# Shaping a minibinder against an ATPase

The starting design is a 94-residue minibinder, and its target is an ATPase, or possibly one domain of it. Every structure and effect here is predicted; no binding measurements are involved.

Target sequence: MAKVIILNGPAGCGKDTLARALVEMGFAKGVASFKNPMFNIAMAALGRDAYREFLDGYDDRARKEKPEGFLNGLSRRQFMIAISEQFIKPVFGDDYFGKYLAGNLPDGDEVFVVSDGGFASEVAPIVAAGHDVRIVRLHRDGHTFEGDSRGYLYDIDGVKDYDTYIIPGYVKSNAIGIALRLGL

Starting binder: QRYFPFKDDEEFFRNMKKYQKYLESQGLDEDIAEKLSKVIENLEYLLENGGSKDEFEELAEELEELAKETEGLLQEVIEYMKELLKVFIKEKFK

A model of the two together, with the target as the first chain:
Amino acid sequence: MAKVIILNGPAGCGKDTLARALVEMGFAKGVASFKNPMFNIAMAALGRDAYREFLDGYDDRARKEKPEGFLNGLSRRQFMIAISEQFIKPVFGDDYFGKYLAGNLPDGDEVFVVSDGGFASEVAPIVAAGHDVRIVRLHRDGHTFEGDSRGYLYDIDGVKDYDTYIIPGYVKSNAIGIALRLGL
Amino acid sequence: QRYFPFKDDEEFFRNMKKYQKYLESQGLDEDIAEKLSKVIENLEYLLENGGSKDEFEELAEELEELAKETEGLLQEVIEYMKELLKVFIKEKFK
């Protein structure tokens, strides 16, 4: 049984930076991701060299949206959406990514941070697998879920949830606050 | 659309207290730890008894002065506590 800390907040609020800080400061063993199986499938479909090219442009907004010949005319964004919405979810269900994550967490009392969650269907399978799941809702001025299919998660069965405030420029102190709240 | 980060004064105070305990665990100088403890006690008093904006701002100034007596991570955390108190003051007295 692992301890899983889900950082739940709008885009750009600092989830990824905070997750890395929690690991770097020793409060967590590592970062886990709901998206990992999508990247693994992309690697298997593209092969090593094309996957490298895919990754090189994935975090660049302009390149992520550009149609690519090596993706048969899809953009990187469209390719990942196809994996999720046209293959995995229709075949295995909306809770696949939660089940996958739950099955790949190691046994033990280790702490893992997840920064890419946003749906109750992703969380429920982790709880059902017997992991200790905590959700931390991140609040930062000027950041909302407006225009996002994701939102704040509340009152999920078997999950303790918490609210915290992000003060820009204080990454380590924000991470300390989360660790202290959770008893890490 | 601004979210106030704490549901009530008690949660805010518990958060401040947790940062105090963290600093003590990280080897905060005994004299500075004593001064910080008095700031936290005064904060509790003001929260329980209805402090003025000026009284809360004086506590924020005390935290700023304490931070100057420290360095590194200890200084950052004390400065963060000051900033958190300033957010609280702005929300409480808007």
């Amino acid at each position: 049984m692992a301890k899983v800390i889900i950082l739940n907040g709008p885009a750009g609020c600092g989830k990824d930076t905070l997750a890395r800080a929690l690991v770097e400061m020793g409060f967590a063993k590592g970062v886990a991701s709901f998206k990992n199986p999508m990247f693994n499938i992309a690697m298997a479909a593209l092969g090593r060299d094309a996957y490298r090219e895919f990754l090189d442009g994935y975090d660049d907004r302009a390149r992520k949206e550009k149609p690519e010949g090596f993706l048969n005319g899809l953009s990187r964004r469209q390719f990942m959406i196809a994996i999720s919405e046209q293959f995995i979810k229709p075949v295995f269900g909306d809770d696949y990514f939660g089940k996958y994550l739950a099955g790949n967490l190691p046994d033990g009392d280790e702490v893992f941070v997840v920064s890419d969650g946003g749906f109750a269907s992703e969380v429920a399978p982790i709880v059902a697998a017997g992991h200790d799941v905590r959700i931390v809702r991140l609040h930062r001025d000027g950041h909302t879920f407006e225009g996002d299919s994701r939102g704040y998660l509340y009152d999920i069965d078997g999950v303790k949830d918490y609210d915290t405030y992000i003060i820009p420029g204080y990454v380590k102190s924000n991470a300390i606050g989360i660790a202290l709240r959770l008893g890490l | 659309q601004r979210y106030f980060p704490f549901k009530d004064d008690e949660e805010f105070f518990r958060n401040m207290k947790k940062y105090q305990k963290y600093l003590e665990s990280q080897g905060l100088d005994e004299d500075i730890a004593e001064k910080l403890s008095k700031v936290i006690e005064n904060l509790e008093y003001l929260l329980e008894n209805g402090g003025s904006k000026d009284e809360f701002e004086e506590l924020a100034e005390e935290l700023e002065e304490l931070a100057k007596e420290t360095e590194g991570l200890l200084q950052e955390v004390i400065e963060y506590m000051k900033e958190l108190l300033k957010v609280f003051i702005k929300e409480k007295f808007k």

The binder's helices 1 and 4 lie against a target helix that includes K172, S173, I176, G177, L180 and R181. Helix 4 continues past the target's loop residues I167 and Y170, while the binder's N-terminal loop reaches the strand residues H139 and Y165.

Each candidate makes replacements in the incumbent, the best binder so far, and is compared with it.

## Helix 1 and the N-terminal loop

Problem: Binder Y19, in helix 1, rests against target I176 and G177 and hydrogen-bonds to the backbone of S173 and G177. What does Y19->L do?

Solution: Predicted binding is stronger, and this candidate becomes the incumbent. L19 meets target L180, and binder F6, E76 and E79 gain contacts, although Y80 loses its hydrogen bond to target N174. A smaller, nonpolar side chain may let the helices settle together better.

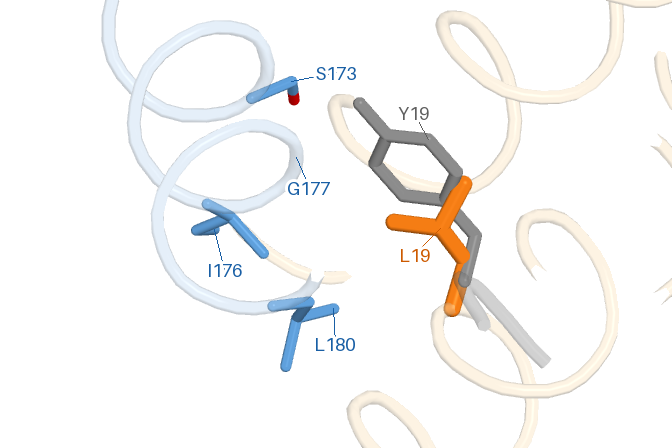
Y19->L near target S173, I176, G177 and L180, with the old side chain gray, the new one orange and target residues blue. These views use one predicted model apiece and draw its polar contacts as dashes; the description keeps to bonds found in a majority of the models.

Problem: Binder Y3 leans on target H139, and N15 grazes G177 and R181. How does Y3->M + N15->L fare?

Solution: Predicted affinity increases, so both are kept. M3 only brushes target H139, D141 and Y165, but L15 fits against G177 and R181. Leucine plausibly covers the space over the glycine, though neither replacement is tried alone.

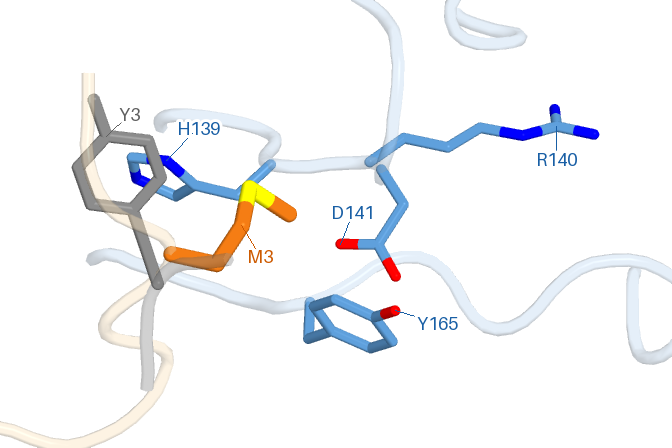
Y3->M beside target H139, D141 and Y165.

## Along helix 4

Problem: Binder E91 makes no consistent contact with the target. Does E91->Y change anything?

Solution: The candidate scores level with the incumbent, which stays. Y91 skims target D141, apparently too lightly to matter.

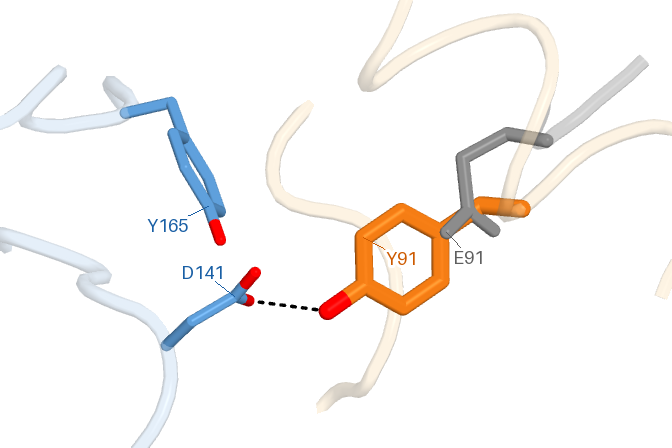
E91->Y near target D141 and Y165.

Problem: Binder E83 lies against target I167 and Y170. What happens when E83->K reverses its charge?

Solution: Predicted binding is essentially unchanged, and E83 stays. Lysine touches the same residues, suggesting that charge matters little here.

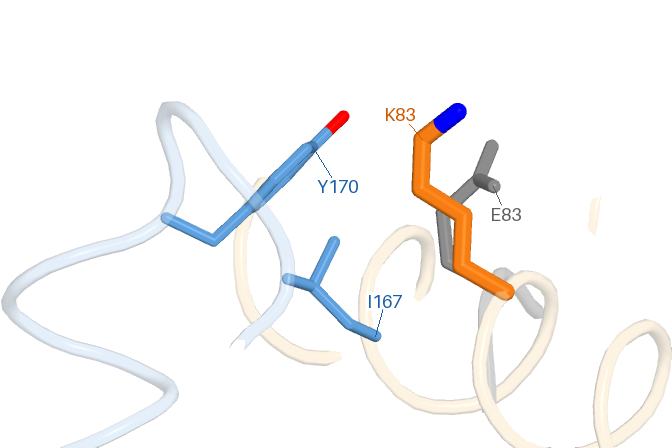
E83->K beside target I167 and Y170.

Problem: Binder Y80 nestles among target I167, Y170, S173 and N174, and L84 also meets I167. What comes of Y80->E + L84->Y?

Solution: This candidate scores far below the incumbent, and its position on the target becomes uncertain. Trading a well-surrounded ring for a charge is a likely cause, but the bulkier residue at 84 could contribute.

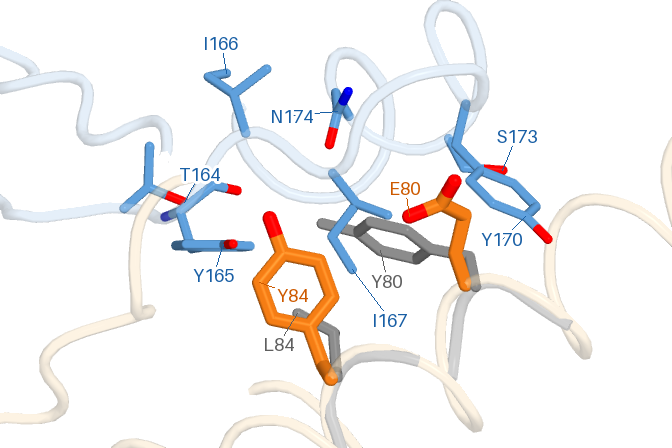
Y80->E + L84->Y, overlaid on the earlier pose, near target Y165, I167, Y170, S173 and N174.

## The flanks of the interface

Problem: In helix 1, binder Y22 covers target I176 and L180. How does the larger ring of Y22->W compare?

Solution: Predicted affinity holds steady, so Y22 remains. Tryptophan covers the same hydrophobic patch, which tyrosine seems to serve adequately.

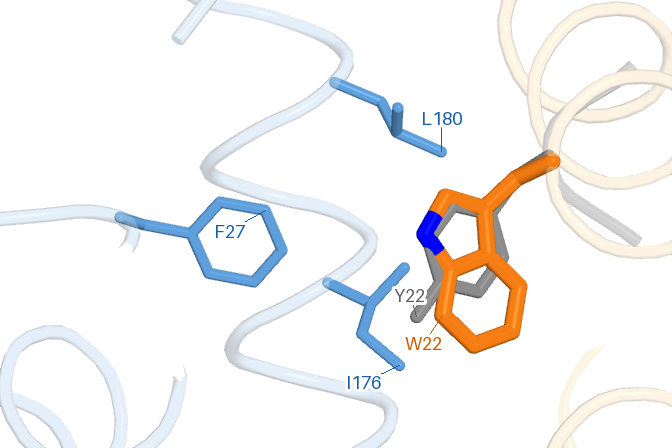
Y22->W beside target I176 and L180.

Problem: Binder F4 grazes target D163, P5 sits against T164 and Y165, E11 forms a salt bridge with R181, and E91 has no regular partner. What follows from F4->P + P5->G + E11->D + E91->Y?

Solution: The candidate scores above the incumbent and replaces it, carrying all four forward. P4 rests on target H139 and Y165, the G5 backbone hydrogen-bonds to R181, and D11 keeps the salt bridge. At target D141, Y91 makes a hydrogen bond and binder K90 gains a salt bridge. Glycine's flexibility may let the loop refit, but the credit cannot be divided from this result.

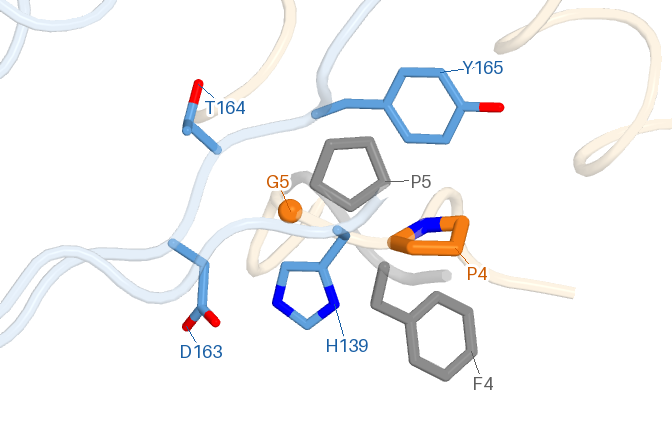
F4->P + P5->G near target H139, D163, T164 and Y165.

## Around the target's Y170

Problem: Binder E83 still contacts target I167 and Y170. What is the effect of shortening it with E83->D?

Solution: There is no clear change in predicted binding, and the incumbent stands. D83 gains a hydrogen bond to Y170 but leaves I167, while binder E76 loses some contact with target S173. These may cancel out.

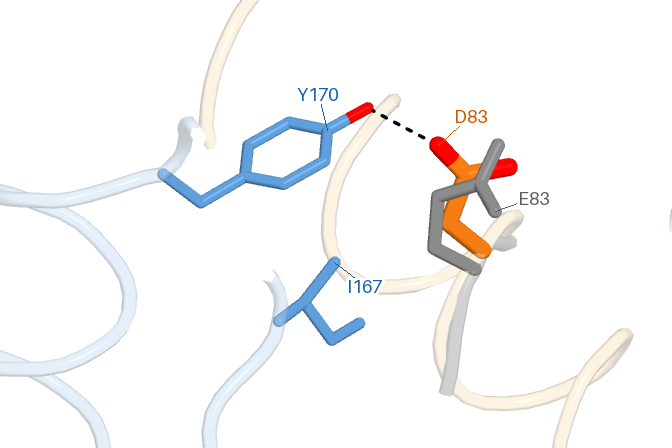
E83->D beside target I167 and Y170.

Problem: Binder K18 lies along target L180 and hydrogen-bonds to its backbone, while Y80 sits among I167, Y170, S173 and N174. How does K18->R + Y80->F do?

Solution: It scores about the same and is not adopted. Both new residues preserve those contacts, though binder L73 and E76 lose some of theirs. Position 80 appears to depend on its ring more than its hydroxyl.

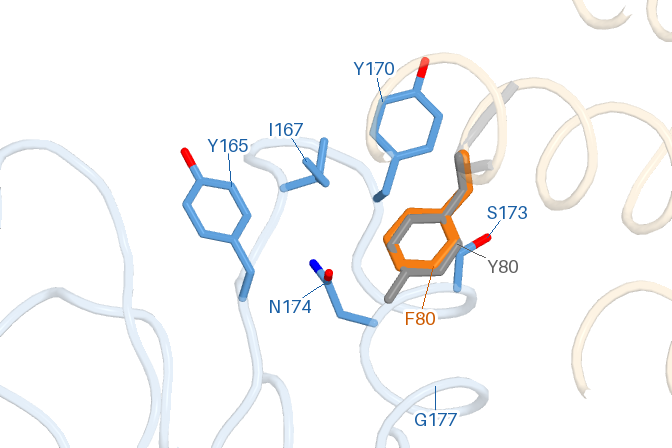
Y80->F among target I167, Y170, S173 and N174.

Problem: Binder D11 pairs with target R181, and Y80 occupies its niche beside I167 and Y170. What about D11->A + Y80->P?

Solution: Predicted binding is far weaker, with no reliable placement on the target. Alanine cannot form the salt bridge, and proline both removes the aromatic ring and tends to break helices. Either replacement could be responsible.

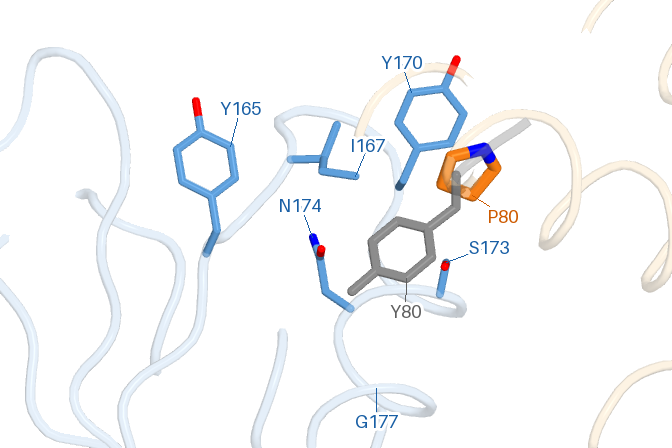
Y80->P near target I167, Y170, S173 and N174.

## The loop beside H139 and Y165

Problem: Binder P4 contacts target H139 and Y165, and the G5 backbone bonds to R181. What if P4->F + G5->P restores the starting residues?

Solution: Predicted affinity decreases, so the incumbent stays. F4 merely brushes target D163, and P5 lies on Y165 without the bond to R181. Binder Y91 also loses its bond to D141, and L73 leaves I176. The proline-glycine pair thus appears to matter even with D11 and Y91 present.

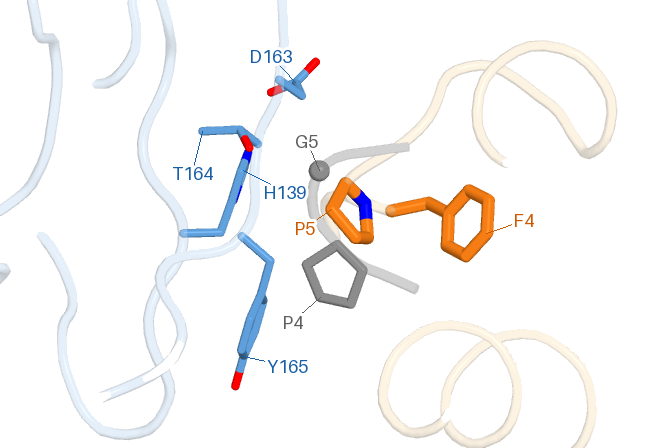
P4->F + G5->P near target H139, D163, T164 and Y165.

Problem: Binder M3 touches target Y165, and G5 holds R181 through its backbone. How does M3->I + G5->Y turn out?

Solution: The candidate scores below the incumbent. Y5 reaches target Y165, but the backbone bond is gone, I3 finds no lasting partner, P4 leaves H139 and Y165, and Y91 releases D141. The new ring may displace the loop, though I3 could share the blame.

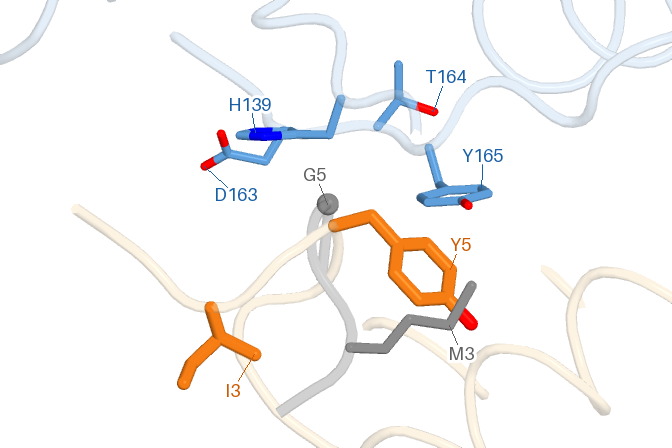
M3->I + G5->Y near target H139, D163, T164 and Y165.

Problem: Binder G5 bonds to target R181, L73 contacts K172 and I176, E83 meets I167 and Y170, and K90 pairs with D141. What results from G5->M + L73->Y + E83->F + K90->R?

Solution: Predicted affinity falls sharply, and none is kept. M5 lies on target T164 and Y165 instead of bonding to R181, M3 shifts to H139, and P4 loses its partners. Y73 keeps leucine's contacts, F83 retains only I167, and R90 lacks the salt bridge. Losses at several sites probably add up.

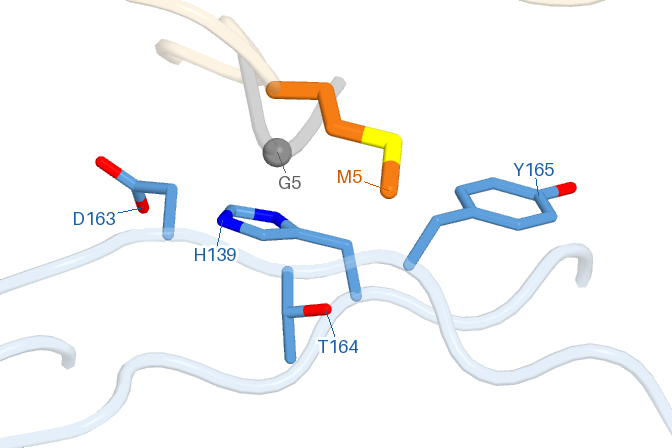
G5->M near target H139, D163, T164 and Y165.

Problem: Binder G5 has no side chain and engages target R181 through its backbone. What does G5->Q do alone?

Solution: Predicted binding is weaker, so glycine stays. Q5 only skims target H139, D163 and Y165, the R181 bond disappears, and binder M3 and P4 both leave Y165. This isolates position 5, where a side chain seems incompatible with the loop's preferred fit.

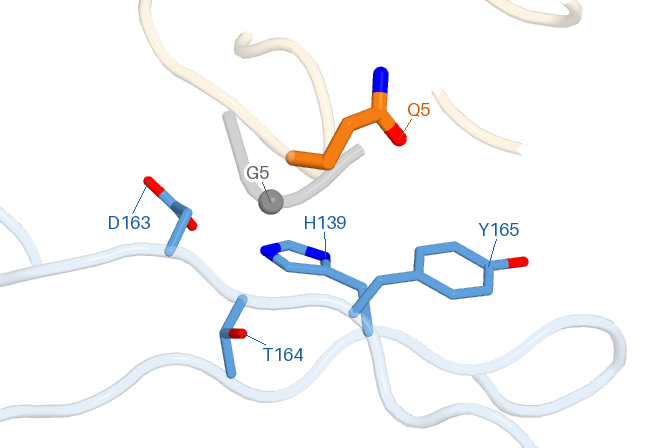
G5->Q near target H139, D163, T164 and Y165.

## Across both helices

Problem: Binder G5 and D11 engage target R181, K18 bonds to the L180 backbone, and E83 meets I167 and Y170. Where does G5->K + D11->E + K18->W + E83->W land?

Solution: It scores below the incumbent. E11 keeps the salt bridge, W83 keeps glutamate's partners, and binder E79 gains a hydrogen bond to Y170. However, K5 on target Y165 and W18 on L180 and R181 give up their predecessors' hydrogen bonds, and binder M3, L73 and Y91 lose contacts. Removing the glycine might suffice to explain the result.

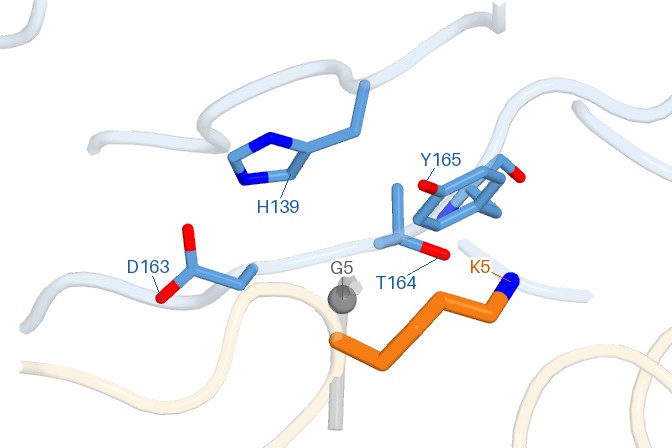
G5->K near target H139, D163, T164 and Y165.

Problem: Binder E79 touches target Y170, Y80 sits among I167, Y170, S173 and N174, L84 meets I167, and Y91 bonds to D141. What does E79->D + Y80->F + L84->F + Y91->K bring?

Solution: Predicted affinity decreases, leaving the incumbent in place. D79 adds a hydrogen bond to Y170, F80 keeps tyrosine's contacts, and F84 extends to target Y165. K91 only grazes Y165 and loses the D141 bond. Binder M3 and P4 leave Y165, and G5 releases R181. F84 may crowd the loop out, but no candidate isolates it.

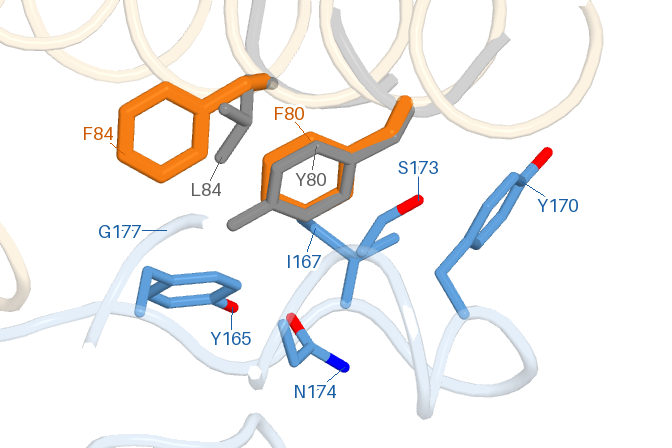
Y80->F + L84->F near target Y165, I167, Y170, S173 and N174.

## What this target wants

The best design carries Y3->M + F4->P + P5->G + E11->D + N15->L + Y19->L + E91->Y. It scores far above the start, and its interface is predicted with confidence.

Final binder: QRMPGFKDDEDFFRLMKKLQKYLESQGLDEDIAEKLSKVIENLEYLLENGGSKDEFEELAEELEELAKETEGLLQEVIEYMKELLKVFIKYKFK

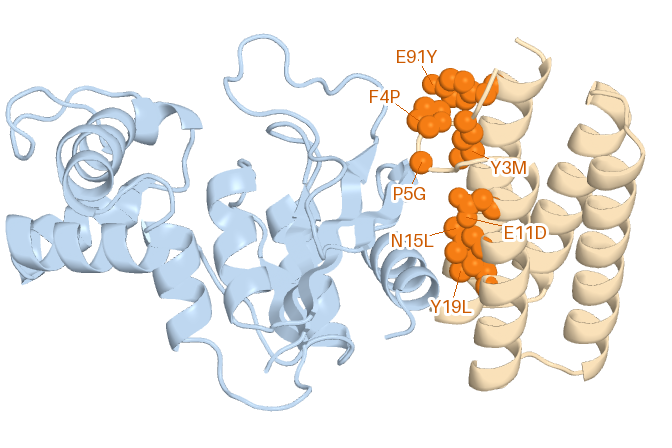
The final complex, with the target pale blue, the binder pale orange and side chains that differ from the start as orange spheres.

The predictions favor nonpolar cover over the target's I176, G177 and L180: leucine at binder positions 15 and 19, and tyrosine or tryptophan at 22. Along helix 4, they favor an aromatic ring at 80, flanked by L84 against target I167 and E76 hydrogen-bonded to S173. Position 83 tolerates either charge.

In the binder's loop, they favor P4 against target H139 and Y165, followed by G5 with its backbone bond to R181. The best design also offers R181 an acidic side chain at 11 and meets target D141 with K90 and Y91, although Y91 alone brings no predicted gain.

The main thing to avoid is a side chain at binder position 5, since every candidate that replaces the glycine scores lower. Glutamate or proline at 80 and bulky rings at 84 also look risky, though they appear only alongside other replacements.